Changing a minibinder against a Lipomyces globin

The target was a globin domain-containing protein from Lipomyces.

Target sequence: MAVADPITISLTTDEIALVQDSWAEATTPNAANGDEPATAIASILYNGLFSLHPELKELFDDINSQSASLGAVLGVAIGALSDIESITPALESLGKLHGRIPSVQPEHFDVVGKILIATLSDKFGEKWTLELQTPWVKVYAYVSGRIVASMLAVRDANV

Starting binder sequence: NKNFDQAKKYALDFIKQVKGGKMNEYEVYVLKFIVRAAVAFMKSDEEKKELRKQLSELMKKEGASKELYDEIMDVIDEDYKEKKAKQ

Folding the sequences together gives this model.
């Protein structure tokens, strides 16, 4: 990522509402498994990631707690969309922590993003439109981009 | 204060999900992320008192170590103090 092209996000008020409302609907307790709904979505993301990158399973002591972690990060970031810059330093701190895990690569975040979009597309069916997908892609790109940029910056400094 | 209430809910839910005993380093980092977000949206001393009280009660109930408890309370206190100093 070039220094002259900082990671930014531009969402209208309607786009913020679309993402926040759809996340709220997707995380409404459906009682199917008894898990927290954000954690259940994150579990699907990790299971999809491990299907494509099985070598990553060994990094996880407890996938349930890691799914809770990912679900919480997503939920907090989505809830903060109207003032996302206020949590950007915290996202960068998470990126630095990931930089200490050399087997984690930027492509893994891209895979998770694709699975997230596919999961939401499946949950919403015909209600999943380009108008809804576009802001979701922007949100995930911002969150993951801040984490990845910080992750890579720490690794480059240690080389 | 919708953003604060949501961040607080995520913090409480996360503590319940990770279960008592010792969080690993990654989980501690995530809890601190959530708590920092809650403080970032905090608008009043009353919200600080509310966050501290609810987290304190839940962490004690779930058997969090004194070290983890002190670390989270320090995050709340120091971030809020810095935020007020910038106003």
């Amino acid at each position: 990522m070039a220094v002259a092209d900082p990671i930014t996000i531009s969402l209208t008020t309607d786009e913020i509402a679309l993402v926040q409302d759809s996340w709220a609907e997707a995380t409404t307790p459906n009682a199917a498994n008894g898990d927290e709904p954000a954690t259940a979505i994150a579990s699907i993301l990790y299971n999809g990631l491990f299907s494509l990158h099985p070598e990553l399973k060994e990094l996880f002591d407890d996938i349930n707690s890691q799914s809770a972690s990912l679900g919480a990060v997503l939920g907090v970031a989505i809830g903060a969309l109207s003032d996302i810059e206020s949590i950007t330093p915290a996202l960068e701190s998470l990126g630095k922590l990931h930089g200490r895990i050399p087997s984690v690569q930027p492509e893994h975040f891209d895979v998770v993003g694709k699975i997230l979009i596919a999961t939401l597309s499946d949950k919403f069916g015909e209600k999943w439109t380009l108008e809804l997908q576009t802001p979701w892609v922007k949100v995930y790109a911002y969150v993951s981009g801040r984490i990845v940029a910080s992750m890579l910056a720490v690794r480059d400094a240690n080389v | 204060n919708k953003n604060f209430d949501q961040a607080k809910k995520y913090a409480l839910d996360f503590i319940k999900q990770v279960k008592g005993g010792k969080m690993n380093e990654y989980e501690v980092y995530v809890l601190k992320f959530i708590v920092r977000a809650a403080v970032a949206f905090m608008k009043s001393d009353e919200e600080k008192k509310e966050l501290r009280k609810q987290l304190s009660e839940l962490m004690k109930k779930e058997g969090a170590s004194k070290e983890l408890y002190d670390e989270i309370m320090d995050v709340i206190d120091e971030d809020y103090k810095e935020k007020k100093a910038k106003q």

All structures and binding effects described here were computed, not measured.

The first design changed the binder's E27A and Y29F, both in helix 2. If these changes were made, binding would probably be about the same. E27 had hydrogen-bonded to target S65, which alanine only grazed. F29 kept the tyrosine's contacts with target S93 and L97 and added L94, while binder A40 settled against target S86. Neither the hydrogen bond nor the tyrosine hydroxyl seemed essential, and the starting design remained the running best.

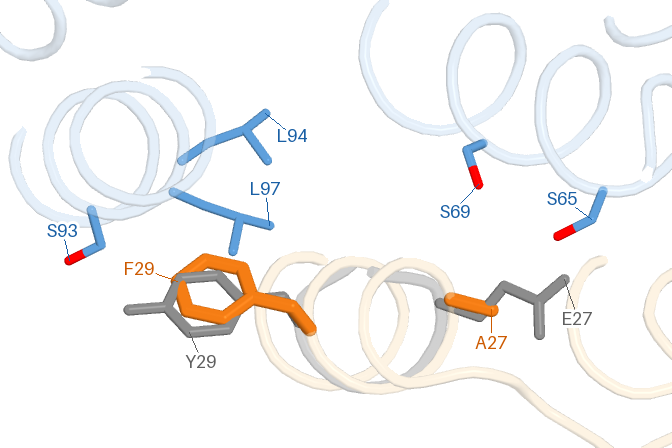
Y29F and E27A near target S65, S69, S93, L94 and L97, with old side chains in gray, new ones in orange and target residues in blue. Only one of the repeated predictions is pictured each time, with dashes for its possible hydrogen bonds; the text counts only contacts that most of the models share.

The next design combined Q6I in helix 1 with V30F in helix 2. With the running best as the baseline, the pair sharply lowered predicted affinity. Q6 had only brushed target G79, whereas V30 had rested against target S69. The variant could not be placed reliably on the target, so its contacts were unknown. A phenyl ring may have been too large for the valine's space, though Q6I could have contributed.

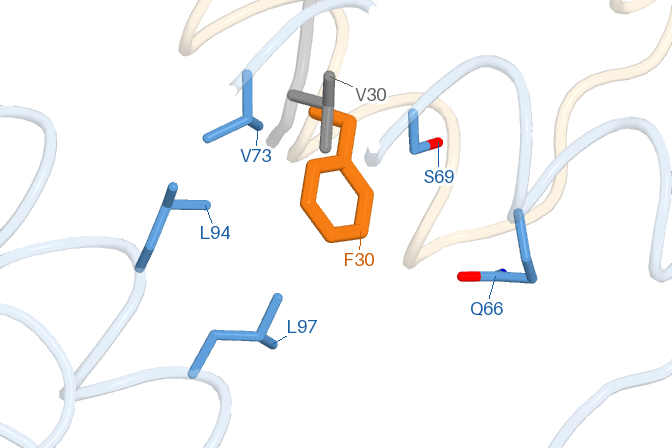
V30F near target Q66, S69, V73, L94 and L97.

Applied to the running best, F14L and E25I were predicted to disfavor binding strongly. F14, in helix 1, had lain against target A68 and S69. E25, in helix 2, had touched target L97 and formed a salt bridge with target R100. No dependable complex emerged. Leucine lacks the flat ring and isoleucine the negative charge, so either loss might have mattered.

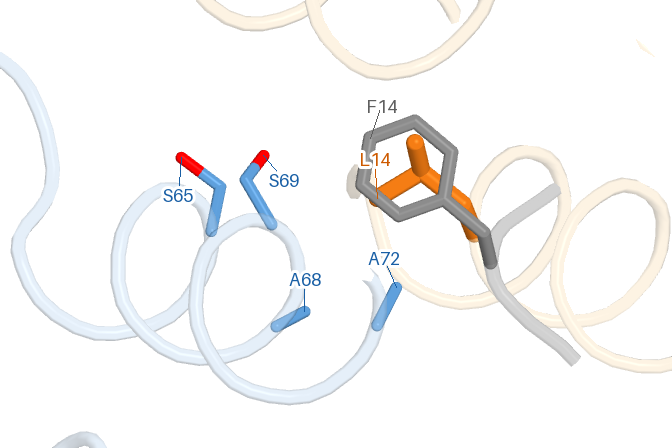
F14L near target S65, A68, S69 and A72.

The V30H and F33Y variant was thought to be far less able to bind the target. Along helix 2 from V30, F33 had sat in a hydrophobic patch formed by target V73, V76, I87, A90, L91 and L94. The variant's position was uncertain. Tyrosine would bring a hydroxyl into that nonpolar setting, and histidine a larger, polar ring beside target S69, either of which could be costly.

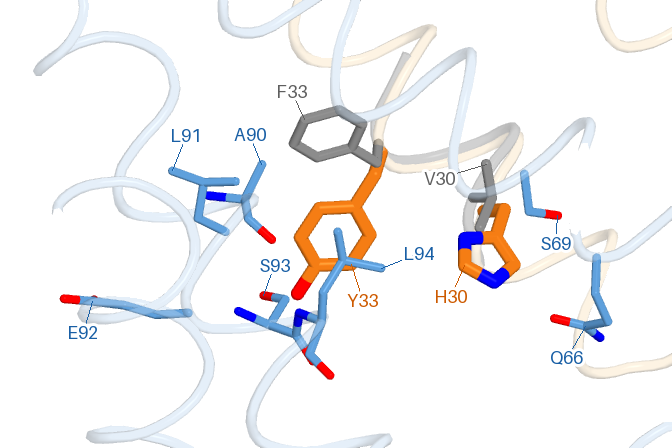
F33Y and V30H, laid onto the earlier design's pose, near target Q66, S69, A90, L91, S93 and L94.

The same positions were then changed to give V30N and F33M: predicted binding deteriorated greatly versus the running best. Again no clear binding arrangement was found. Methionine is hydrophobic but more flexible than phenylalanine, and asparagine is near valine in size but polar. The result suggested that shape or polarity mattered here as well as bulk, without showing which position was responsible.

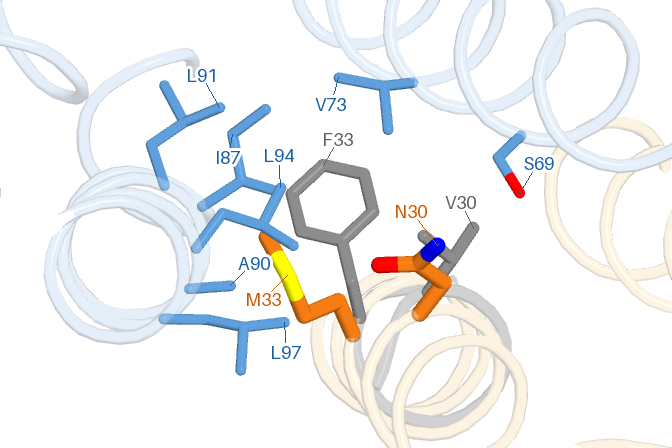
F33M and V30N, laid onto the earlier design's pose, near target S69, V73, I87, A90, L91 and L94.

Of the running best and a variant with F14M and A37H, the better predicted binder was the running best, by a wide margin. A37, in helix 2, had made light contact with target V76 and I87. The variant found no convincing fit. Histidine may have crowded those nonpolar residues, or methionine may have been a poor substitute for the ring against target A68 and S69.

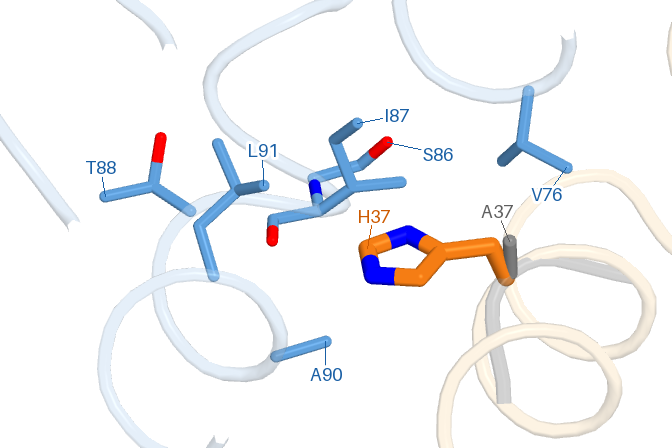
A37H, laid onto the earlier design's pose, near target V76, S86, I87, A90 and L91.

If Q17N and E27D were made, binding would probably be severely compromised. Q17, in helix 1, had contacted target E36 and A68 and hydrogen-bonded to target T39, while E27 had reached target S65. Each change kept the functional group but shortened the side chain by one carbon. With no trustworthy complex to inspect, the contacts could not explain so large a loss.

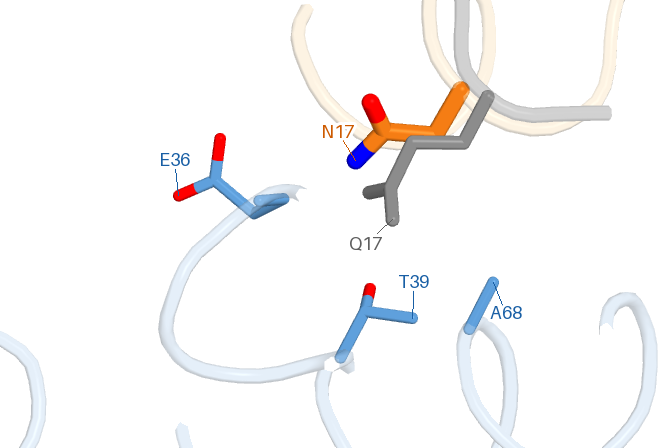
Q17N near target E36, T39 and A68.

Another design carried K8R and F14Y, both in helix 1. Against the same baseline, it raised predicted affinity. Neither lysine nor arginine at position 8 made lasting contact with the target. Y14 preserved the ring's contacts with target A68 and S69 and added a hydrogen bond to S69. That bond was the likeliest explanation, although F14Y was not tested alone. Both changes were carried forward in the new running best.

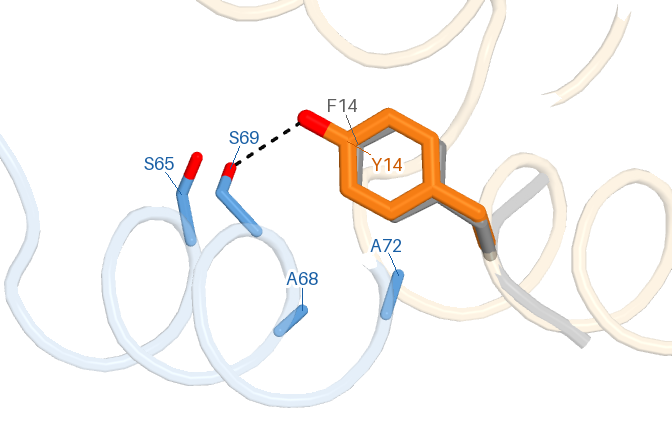
F14Y near target S65, A68, S69 and A72.

Applied to this running best, E27D and A40P were expected to disfavor binding heavily. E27 had supplied its hydrogen bond to target S65, and A40 had just reached target S86. The variant had no well-defined position. Proline lacks a backbone amide hydrogen and could have distorted helix 2, but E27D had now appeared in two poor designs and was also suspect.

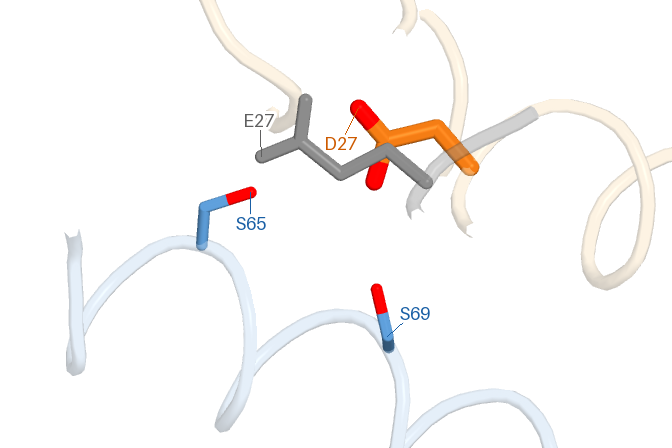
E27D near target S65 and S69.

The Y26Q and R36D variant, with both changes in helix 2, was thought to be much less able to bind. Y26 had nestled against target Q66, L97 and H98, with a hydrogen bond to H98. R36 had only skimmed target A90. No reliable complex was obtained. Glutamine could still form hydrogen bonds but would lose the broad aromatic surface, a plausible cause that could not be separated from the charge reversal at position 36.

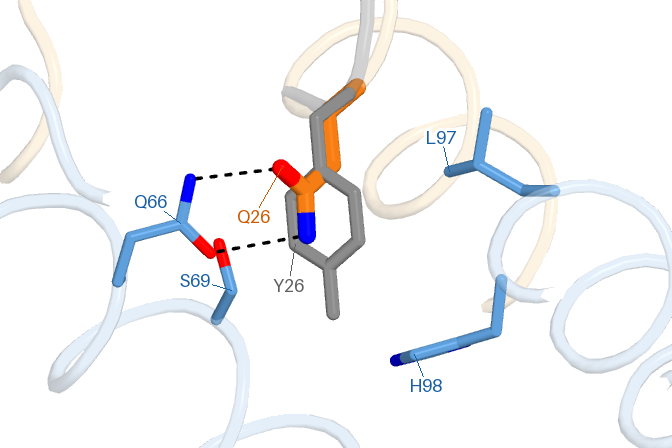
Y26Q near target Q66, S69, L97 and H98.

Next came Y29G and R36K, also in helix 2: predicted binding improved greatly over the running best. Y29 had leaned on target L97, which glycine scarcely touched. K36 lay against target A90 and S93, making fuller contact than arginine, and binder Y26 gained target I101. In helix 1, Y10 lost its hydrogen bond to target W23, Q17 lost contact with target E36, and D13 was no longer close to the like charge of E36.

Glycine usually destabilizes a helix, but removing the ring may have let this one seat better. The lysine's contacts and reduced charge repulsion could also have helped. This design became the running best.

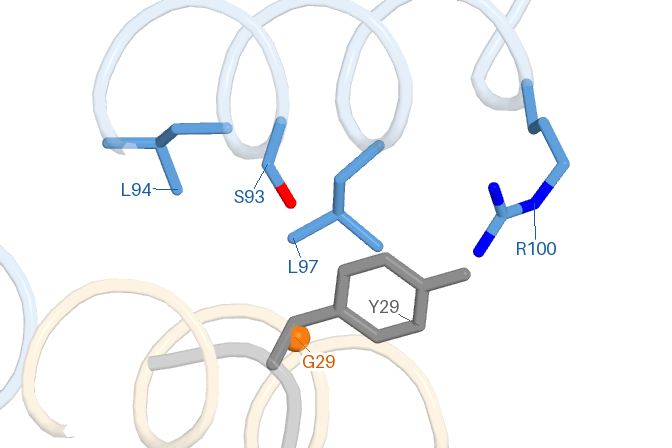
Y29G near target S93, L94, L97 and R100.

Of that running best and a variant with Q6N and K32I, the better predicted binder was the variant. Where Q6 had brushed target G79, the shorter N6 hydrogen-bonded to the backbone of target G75. In helix 2, K32 had made no persistent contact, while I32 lightly touched target S93. Binder Q17 also regained target E36. The gain could have come from either change, and both were kept in the new running best.

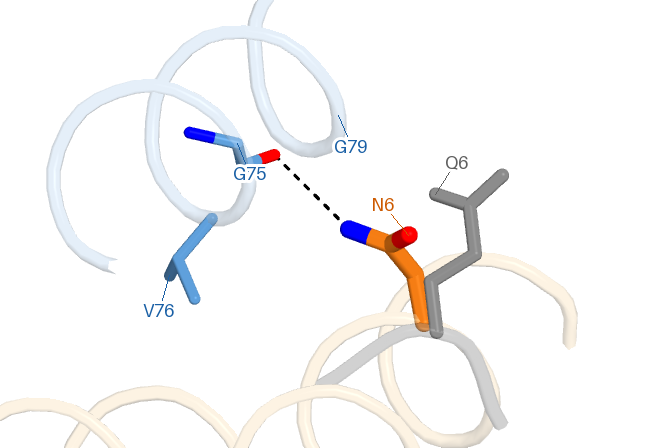
Q6N near target G75, V76 and G79.

If E25D and F33R were then made, binding would probably be badly compromised. E25 had paired with target R100, and F33 had filled the patch of target V73, V76, A90, L91 and L94. The variant could not be positioned with any certainty. Burying a charged arginine among nonpolar residues is usually costly, although the shorter aspartate might also have weakened the salt bridge.

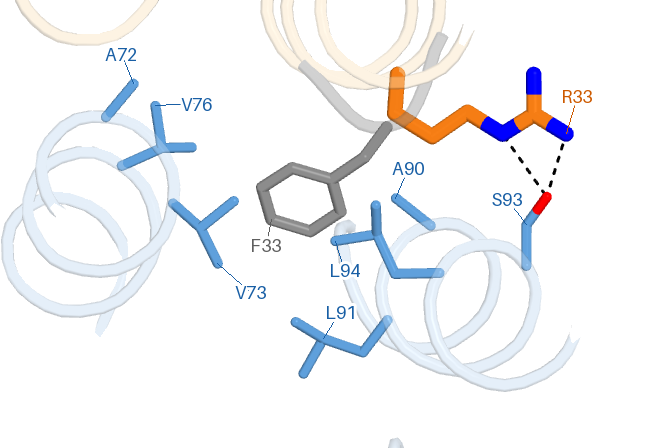
F33R near target A72, V73, V76, A90, L91, S93 and L94.

With the running best as the baseline, K2P and K49E kept predicted affinity about level. Position 2 lay at the start of helix 1 and position 49 in helix 3, and neither engaged the target consistently before or after. That probably explained why a proline and a charge reversal were tolerated. The changes were not retained.

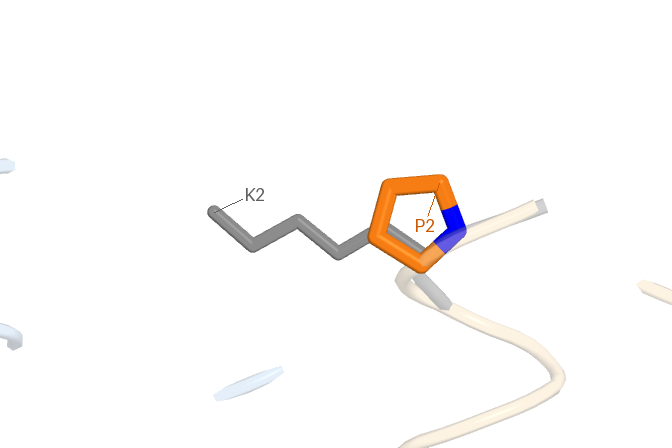
K2P, with no target residue close enough to be drawn.

Applied to the running best, N6Q and Y10I in helix 1 were roughly binding-neutral in the prediction. Q6 gave up the hydrogen bond to target G75 and returned to grazing G79. Y10's hydrogen bond to target W23, present again in the running best, was also lost, as was the contact of binder Q17 with target E36. However, I10 still covered target A72, G75 and V76. Nonpolar contact there appeared to matter more than either hydrogen bond, so N6 alone might not have explained the earlier gain. The running best stood.

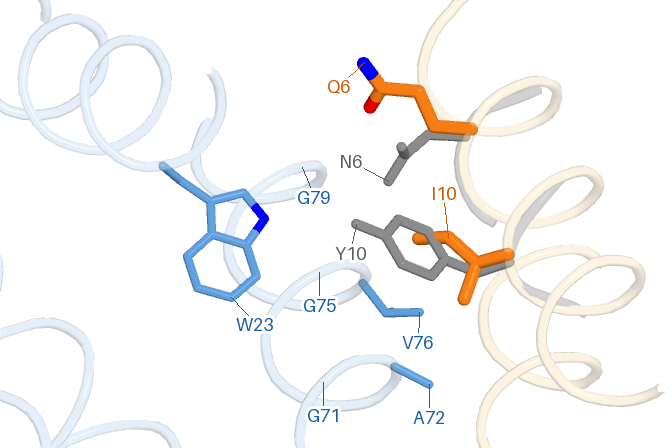
Y10I and N6Q near target W23, G71, A72, G75, V76 and G79.

The Q17D and E27M variant was thought to be about as able to bind as the running best, and was not adopted. D17 lost the hydrogen bond to target T39 and the contact with E36, only skirting T39 and A68. M27 lay against target S65 in place of the glutamate's hydrogen bond. Both polar interactions seemed dispensable, and a shorter residue at position 17 was not necessarily harmful.

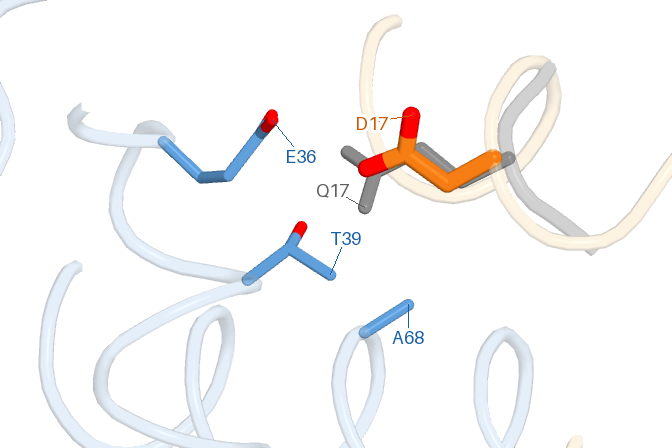
Q17D near target E36, T39 and A68.

A further design paired Y14T with E27D: predicted binding deteriorated versus the running best. T14 lost the ring's contacts with target A68 and S69, including the hydrogen bond, and only grazed target A72. D27 contacted target S65 and hydrogen-bonded to both S65 and S69. Elsewhere, binder N3, V30 and F33 gained target A80, V73 and I87, respectively, while binder Q17 lost target E36 and A68, and binder V18 lost target S65.

The missing ring may have loosened helix 1. Yet every design containing D27 had fared poorly, for reasons its contacts did not reveal, so the loss could not be assigned to Y14T alone.

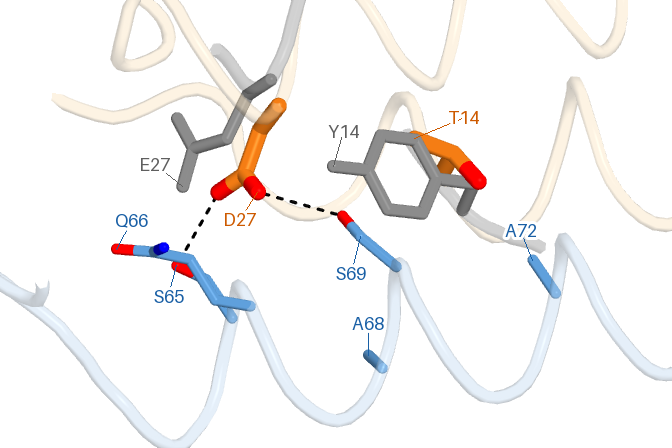
E27D and Y14T near target S65, Q66, A68, S69 and A72.

The best design overall was the one that added Q6N and K32I to K8R, F14Y, Y29G and R36K. It was predicted to bind far better than the starting design, with a confidently modelled interface.

Final binder sequence: NKNFDNARKYALDYIKQVKGGKMNEYEVGVLIFIVKAAVAFMKSDEEKKELRKQLSELMKKEGASKELYDEIMDVIDEDYKEKKAKQ

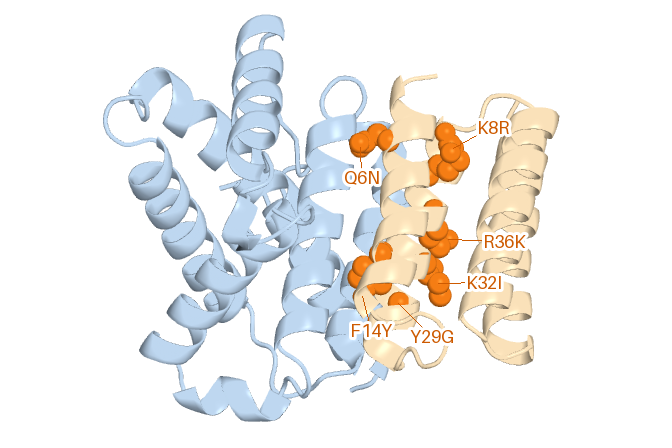
The final complex, with the target in pale blue, the binder in pale orange and side chains that differ from the start as orange spheres.

For this target, the predictions favored a nonpolar core supplied by binder helices 1 and 2, though changes always came in pairs and individual preferences remained inferences. F33 occupied the patch around target V73, V76, A90, L91 and L94, flanked by compact V30 against target S69 and by I34 against target A72 and V76. F41 covered target A80, D83, S86 and I87, but it and I34 were never varied. Position 10 accepted tyrosine or isoleucine over target A72, G75 and V76.

Around this core, the predictions favored tyrosines that combined ring contact with a hydrogen bond, Y14 to target S69 and Y26 to target H98. They also favored glutamate at 25 opposite target R100, glycine at 29 together with lysine at 36, and asparagine at 6 together with isoleucine at 32. The hydrogen bonds from positions 6, 10, 17 and 27 appeared optional.

The predictions argued against replacing F33, making position 30 bulky or polar, removing the ring at 14 or 26, and placing aspartate at 27 or 36, histidine at 37 or proline at 40.